Mutations in a minibinder against a putative transcriptional regulator

The target is a putative transcriptional regulator from Bacillales.

Target sequence: MQIDKSLHIPLYRQVEQILEEKIISGQWEVGSQLPTEQELSDRFDVSTITVKRAVIELVNKGYLFRQRGKGTFVSGAAKEQDLNSIISLSTGSEQEHPHEMISFKYEAAGSEIAQKLRIDPEDEVIKIERLKVENNDPLALEYTYLPADKCQGLTPEMINNDLIFNILKNRFHIALNRAKVFIRPYILPSHQAKLLHVEPGTPVFEWERTTYTKQEDIIEFSKFYIRSDKEVYYTEVQL

Starting binder sequence: MKVVIYYQIIPGELVKTVVPYGDDAIVTETIDSDGATVTEVRAKNGRLPLKITQKDNKAIVEFFFPDDN

In silico complex, binder last:
């Protein structure tokens, strides 16, 4: 296929179609690096803005992914990820998603977290900050808040070695009933975007989880920021 | 038997796709009085493992844990 500037089809869509065909046909192999946007601009005789738009569309479709500071690469298909693994909704023998502990500390809840947990702002919480990774790439930034008085004796080592719901259930004997998850697209501030290796202005998933006990108490509040530009996320419901 | 729900962000929009595998799932989708789309994934025995309420480019997903053995 060639670019034809006389067509009614926008130039960026023509570029998109040409690049998509190279990916689908296997001319460009999975994991290979694309030519730079300037090289593509020169090759197709279109503006770099046109090339950027086409590349962004293919990233959104899961055909390409970006590595900040390194370039744009062919994704074979959008990689499917089990969301229960990433946000730790499992209580079974499922493997904990690889992660890095950023912080583990006790602090006063403050007004926002106190409202989420139904406690007083002066009450102490355990705040856990983790970066979930896949093949050394950041995938999700996690903030988890637990009422300190219900989780006495929790250590970073326990969190590193087991799923939080297993710990709550098996170590603290807390009967869990349900989780309520609020989901929206969200634009991260610059410092969090850097941690996730996303360009500023790129939407991510924001997930807020509230976990209820059988007694209708709230035992846990978490906030996750999850990359949407490399992965398609799914939940699997067994019947 | 299972149902898989996929979540995507398509420019500016949260989209879900529900894919049933097998005949045991009852998937219903209704509009509530506030204009929200309510999706329920239910087993034939009446168990409701998952419910999704979507409005204004946001969603609430409720996961109901099974009873302990």
């Amino acid at each position: 296929m060639q670019i034809d500037k006389s067509l009614h089809i926008p130039l960026y869509r023509q570029v998109e179609q040409i690049l998509e065909e190279k990916i689908i046909s296997g001319q460009w192999e999975v994991g290979s690096q694309l030519p730079t946007e300037q090289e593509l601009s020169d090759r197709f005789d279109v503006s770099t803005i046109t090339v950027k738009r086409a590349v962004i569309e293919l990233v959104n479709k899961g055909y390409l992914f970006r590595q900040r500071g390194k370039g744009t690469f062919v994704s074979g298909a959008a990689k499917e990820q089990d969301l229960n693994s990433i946000i730790s909704l499992s209580t079974g023998s499922e493997q904990e998603h690889p992660h890095e502990m950023i912080s583990f500390k006790y602090e006063a809840a403050g007004s926002e977290i106190a409202q989420k947990l139904r406690i007083d702002p002066e009450d102490e919480v355990i705040k856990i900050e983790r970066l979930k990774v896949e093949n050394n790439d950041p995938l999700a930034l996690e903030y988890t808040y637990l009422p300190a008085d219900k989780c006495q004796g929790l250590t970073p080592e326990m969190i590193n070695n087991d799923l939080i719901f297993n710990i709550l259930k098996n170590r603290f004997h807390i009967a869990l009933n349900r989780a309520k998850v609020f989901i929206r697209p969200y634009i991260l501030p610059s410092h969090q975007a850097k941690l996730l290796h996303v360009e500023p202005g790129t939407p991510v998933f924001e997930w807020e989880r509230t976990t209820y006990t059988k007694q209708e108490d709230i035992i846990e509040f978490s906030k996750f920021y999850i990359r949407s530009d490399k992965e398609v996320y799914y939940t699997e419901v067994q019947l | 038997m299972k149902v898989v729900i996929y979540y995507q962000i398509i420019p500016g929009e949260l989209v879900k796709t529900v894919v049933p595998y097998g005949d045991d799932a009852i998937v219903t989708e209704t509009i509530d009085s506030d204009g929200a789309t309510v999706t329920e994934v239910r087993a034939k025995n009446g168990r409701l493992p998952l419910k999704i309420t979507q409005k204004d480019n946001k969603a609430i997903v409720e996961f109901f844990f099974p009873d302990d053995n």

Nothing here has been assayed; all structures and effects on binding are a model's predictions.

If Ile60Trp and Phe65Arg are introduced into the starting binder, the first baseline, predicted binding is essentially unchanged. Position 60 shifts from target Lys180 to Phe182. Binder Arg65 keeps contact with target Asn177 and hydrogen-bonds to Thr91, but gives up a backbone hydrogen bond and the ring's packing against target Phe165, Leu176, Arg178 and Ala179. Gains may offset losses, and neither mutation is kept.

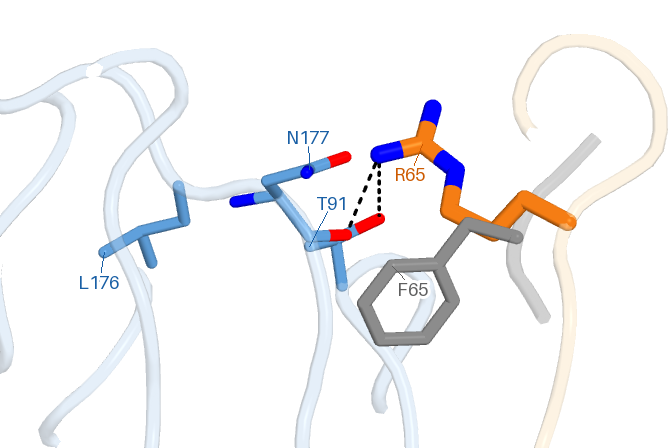
Phe65Arg near target Thr91, Leu176 and Asn177, with the old side chain gray, the new one orange and target residues blue. Throughout, dashed lines are the polar contacts of just the one model drawn; the text follows the consensus of the predictions, so the two can differ.

In the next step, Ile5Lys and Tyr6Phe render the binder far less sticky toward the target in the model. In the baseline, binder Ile5 pairs its backbone with target Thr235, while Tyr6 rests against target Glu80, Val232 and Tyr234. The variant cannot be placed reliably, so its contacts are unknown. A charge within the paired strand may be disruptive, but this step does not separate the mutations, and both are dropped.

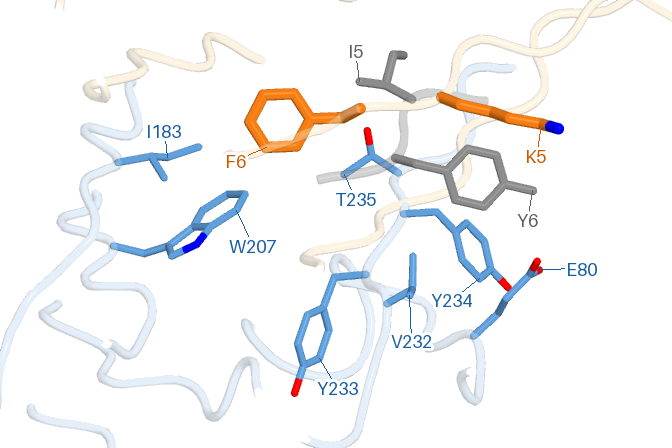
Ile5Lys and Tyr6Phe superposed on the baseline pose, near target Glu80, Tyr234 and Thr235.

The predicted effect of Met1Asp, judged against the baseline, is neutral. Either residue makes a backbone hydrogen bond with target Leu239, an interaction that needs no particular side chain. Methionine stays.

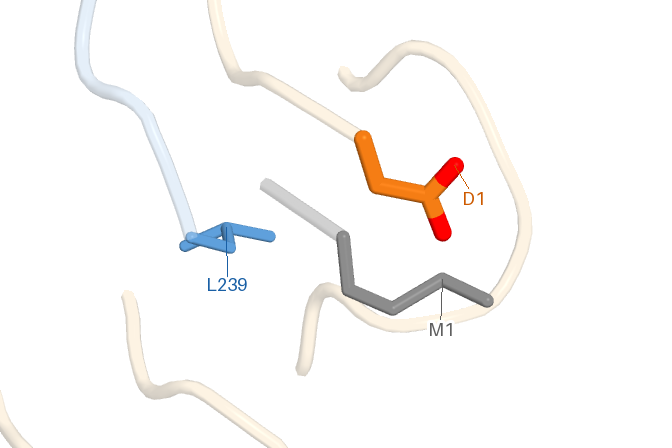
Met1Asp beside target Leu239.

Once Tyr6Phe and Ala59Gly are in place, the binder is expected to bind as before. Its ring at position 6 still meets target Glu80 and Tyr234, exchanging Val232 for Asn60, and its Gly59 preserves the backbone bond to target Ile183. Neither mutation is retained, but the tolerance of phenylalanine here points to Ile5Lys as the likelier cause of the earlier large loss.

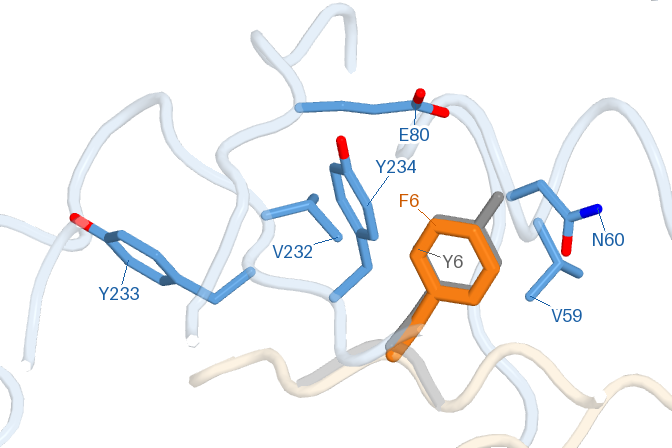
Tyr6Phe among target Asn60, Glu80, Val232 and Tyr234.

With Asn57Gln, computed binding comes out about equal to the baseline, which stands. Both amide side chains lie against target Pro185, and the added length finds no new partner.

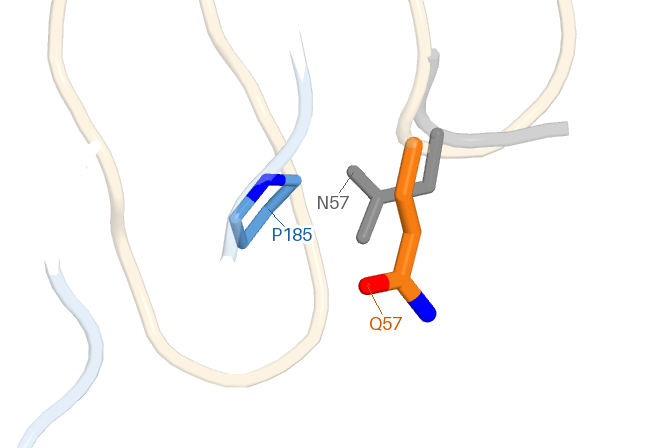
Asn57Gln beside target Pro185.

If Ile9Ser and Asn57Ile are introduced, the prediction is a severe impairment, and both are discarded. Binder Ile9 normally sits against target Pro185, Val204, Phe205 and Ser228, and binder Asn57 also touches that proline. No dependable bound arrangement emerges for the variant. A small, polar serine would plausibly cover this largely hydrophobic patch poorly, although Asn57Ile may share the responsibility.

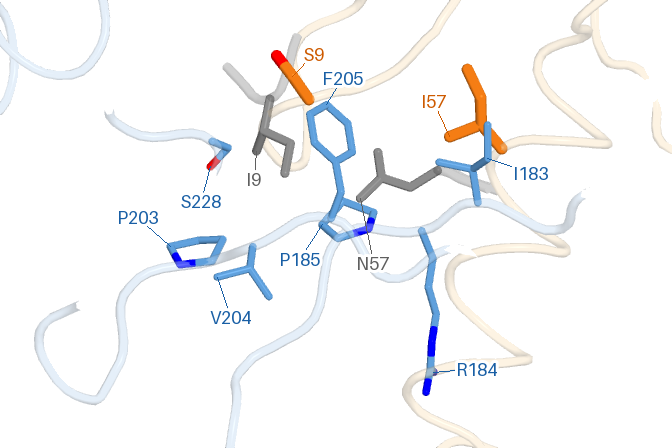
Ile9Ser and Asn57Ile superposed on the baseline pose, near target Pro185, Val204 and Phe205.

In this step, Phe63Trp leaves the modelled binder neither more nor less sticky. Tryptophan retains the contact with target Leu89 and the backbone bond to Ala179, but loses Val181 and Thr235. Elsewhere, binder Arg47 gains a hydrogen bond to the backbone of target Leu239. The larger ring brings no net benefit and is not kept.

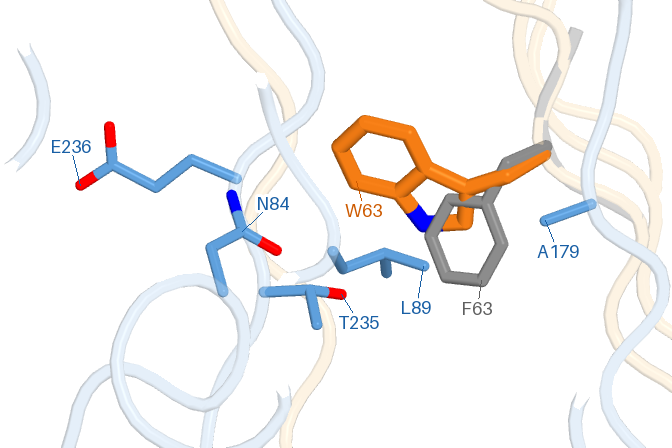
Phe63Trp near target Leu89, Ala179 and Thr235.

The effect of Met1Gly on predicted binding is an improvement, and this variant becomes the baseline. The backbone bond to target Leu239 persists, and binder Asp24 now also touches that leucine. Removing the side chain may let the end of the target chain settle closer to the binder.

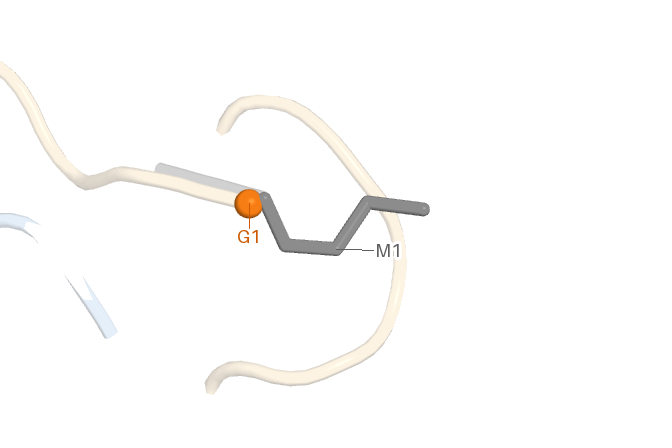
Met1Gly, with no target residue near enough to be drawn.

Once Gly1Tyr is made, the binder is predicted to hold the target more loosely, so glycine remains. The backbone bond survives and binder Gln8 gains contact with target Val232, but Asp24 parts from target Leu239. Taken with methionine and aspartate, tyrosine suggests that this terminus does best without a side chain.

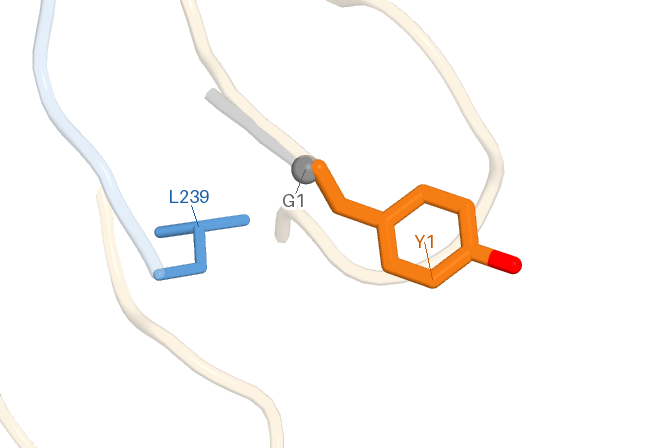
Gly1Tyr beside target Leu239.

With Tyr21Asn, modelled binding comes out weaker than for the baseline. The tyrosine, on the binder's second strand, leans on target Glu80, whereas asparagine makes no lasting contact, probably because it is too short. Tyrosine is retained.

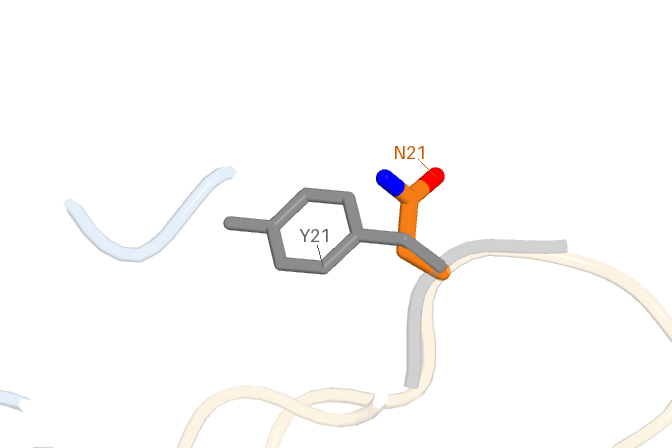
Tyr21Asn, with no target residue within drawing distance.

If Tyr7Ala is introduced, binding is predicted to suffer. From the binder's first strand, the tyrosine contacts target Ile183, Phe205, Trp207, Tyr234 and Thr235, and hydrogen-bonds to that threonine. Alanine keeps only the backbone bond to target Tyr233. Strand pairing apparently cannot make up for a ring that fills this aromatic-rich site, and the mutation is rejected.

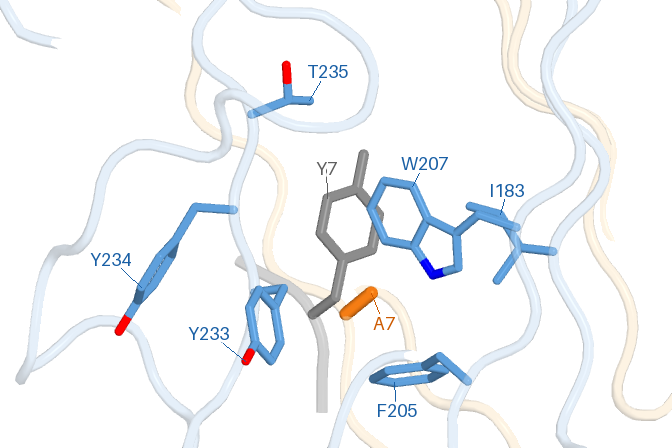
Tyr7Ala among target Ile183, Phe205, Trp207 and Thr235.

Here Val15Leu and Ala25Tyr together render the binder less sticky in the model. Binder Val15 touches target Phe65 and Gln67, while leucine retains only the former. Binder Tyr25 rests against target Leu239, which alanine merely grazed. Either the lost contact or the added bulk could be responsible, and neither mutation goes forward.

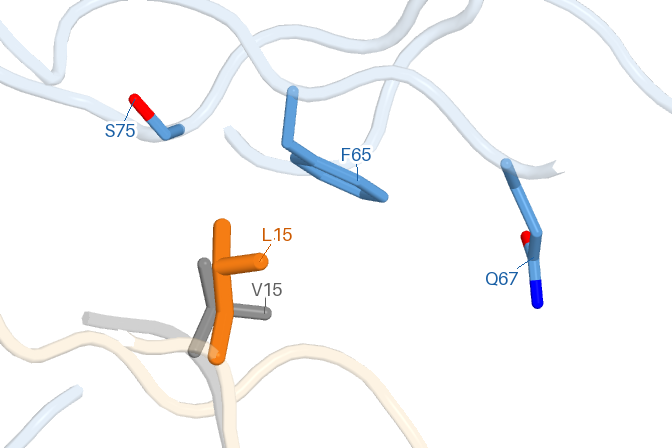
Val15Leu near target Phe65, Gln67 and Ser75.

The computed effect of Pro11Arg, judged against the baseline, is an improvement, and it is carried forward. The proline, in a binder loop, only brushes target Lys70, and arginine has no persistent partner, so the contacts do not explain the gain. Relief of proline's backbone constraint is one possibility.

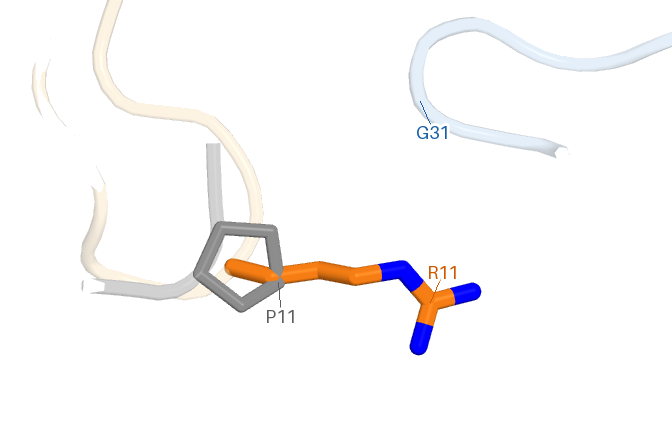
Pro11Arg near target Gly31.

Once Lys58Glu is introduced, the binder is expected to bind more tightly, giving a new baseline. This position on its sixth strand keeps contact with target Phe182 and adds Arg184. A carboxylate should suit a neighbouring arginine better than a positive lysine does, although no salt bridge is seen. Contacts also appear farther away, including one between binder Phe65 and target Leu83.

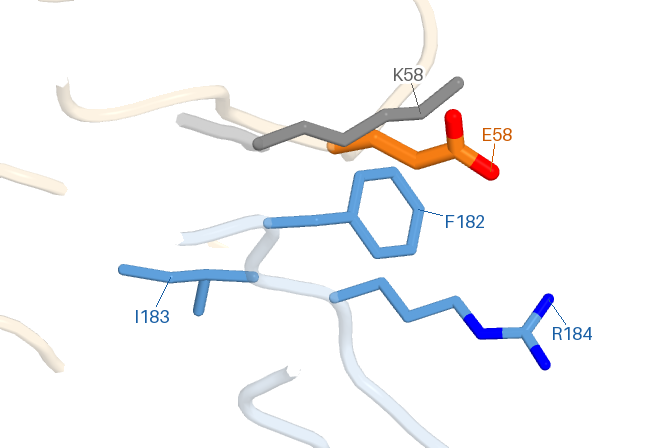
Lys58Glu beside target Phe182, Ile183 and Arg184.

With Lys16Ile and Leu50Val, predicted binding comes out stronger, and both join the baseline. Position 16 has no stable target contact before or after, and the shorter Val50 almost withdraws from target Val237. Binder Lys2 moves from target Gln17 and Glu20 to Glu236, while binder Val3 and Tyr6 pick up target Leu239 and Glu80, respectively. The mutated residues' own contacts do not account for the result. Both new side chains are beta-branched and may steady their strands, but neither can be credited alone.

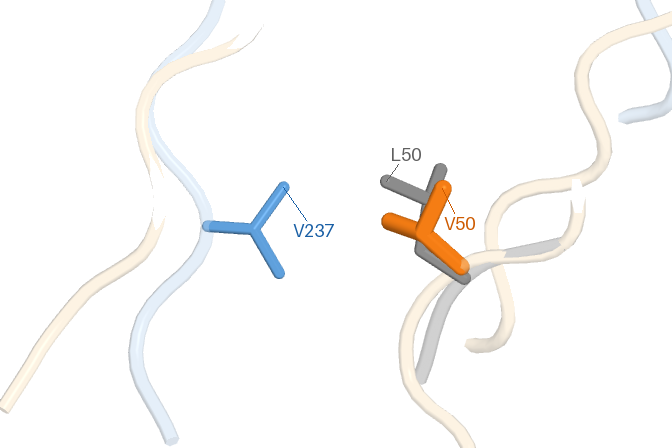
Leu50Val beside target Val237.

If Val19Gln is introduced, the model's verdict is no change. Neither residue engages the target steadily from this second-strand position, which may explain the tolerance. Valine stays.

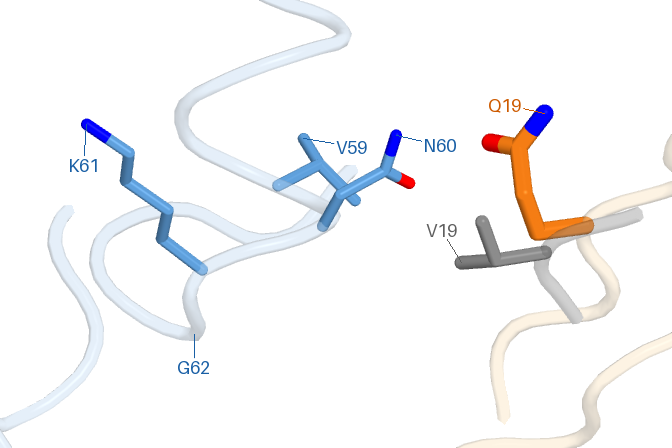
Val19Gln near target Val59, Asn60, Lys61 and Gly62.

In this step, Arg11Asn leaves the binder's predicted stickiness about the same, and arginine is kept. The arginine only skims target Gly31, Gln33 and Phe73, and asparagine has no regular partner. The earlier gain at this position therefore seems to owe more to losing proline than to acquiring a charge.

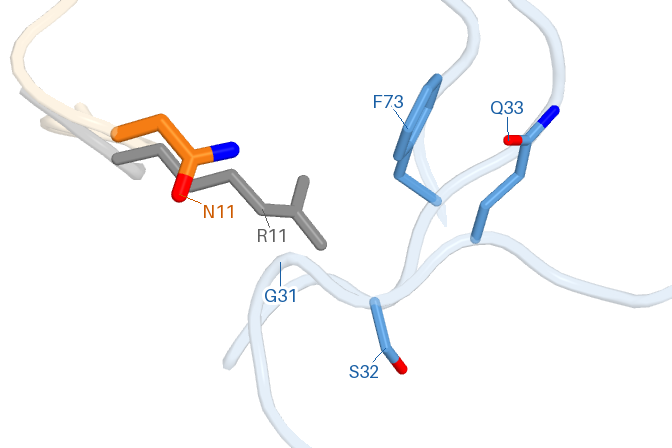
Arg11Asn near target Gly31, Gln33 and Phe73.

The best design overall carries Met1Gly, Pro11Arg, Lys16Ile, Leu50Val and Lys58Glu, and is predicted to bind far better than the start, with a confidently modelled interface.

Final binder sequence: GKVVIYYQIIRGELVITVVPYGDDAIVTETIDSDGATVTEVRAKNGRLPVKITQKDNEAIVEFFFPDDN

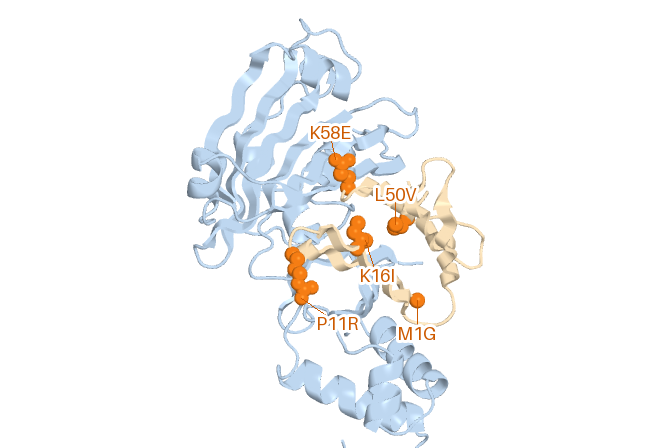
The final complex, with the target pale blue, the binder pale orange and side chains that differ from the start as orange spheres.

The predictions favor a binder that pairs with two target strands. Binder positions 1, 3, 5 and 7 make backbone bonds along target Leu239 to Tyr233, and positions 59, 61, 63 and 65 do so along target Ile183 to Asn177. Among the binder's side chains, the clearest support is for tyrosine at 7, against target Phe205 and Trp207, tyrosine at 21, glutamate at 58, near target Arg184, and glycine at 1. A hydrophobic residue at 9 is probably important, and arginine or asparagine suits 11 better than proline. Isoleucine at 16 and valine at 50 are favored as a pair. Phenylalanines at 63 and 65 cover hydrophobic target surface, although variants replacing them fare about as well. Salt bridges from binder Lys2, Glu62 and Asp67 to target Glu236, Arg178 and Lys214, respectively, are modelled but untested by mutation. The predictions argue against bulk at position 1 and against shrinking the tyrosines at 7 or 21. Less certainly, since these mutations come in pairs, they also disfavor lysine at 5, serine at 9 with isoleucine at 57, and enlarging 15 and 25 together.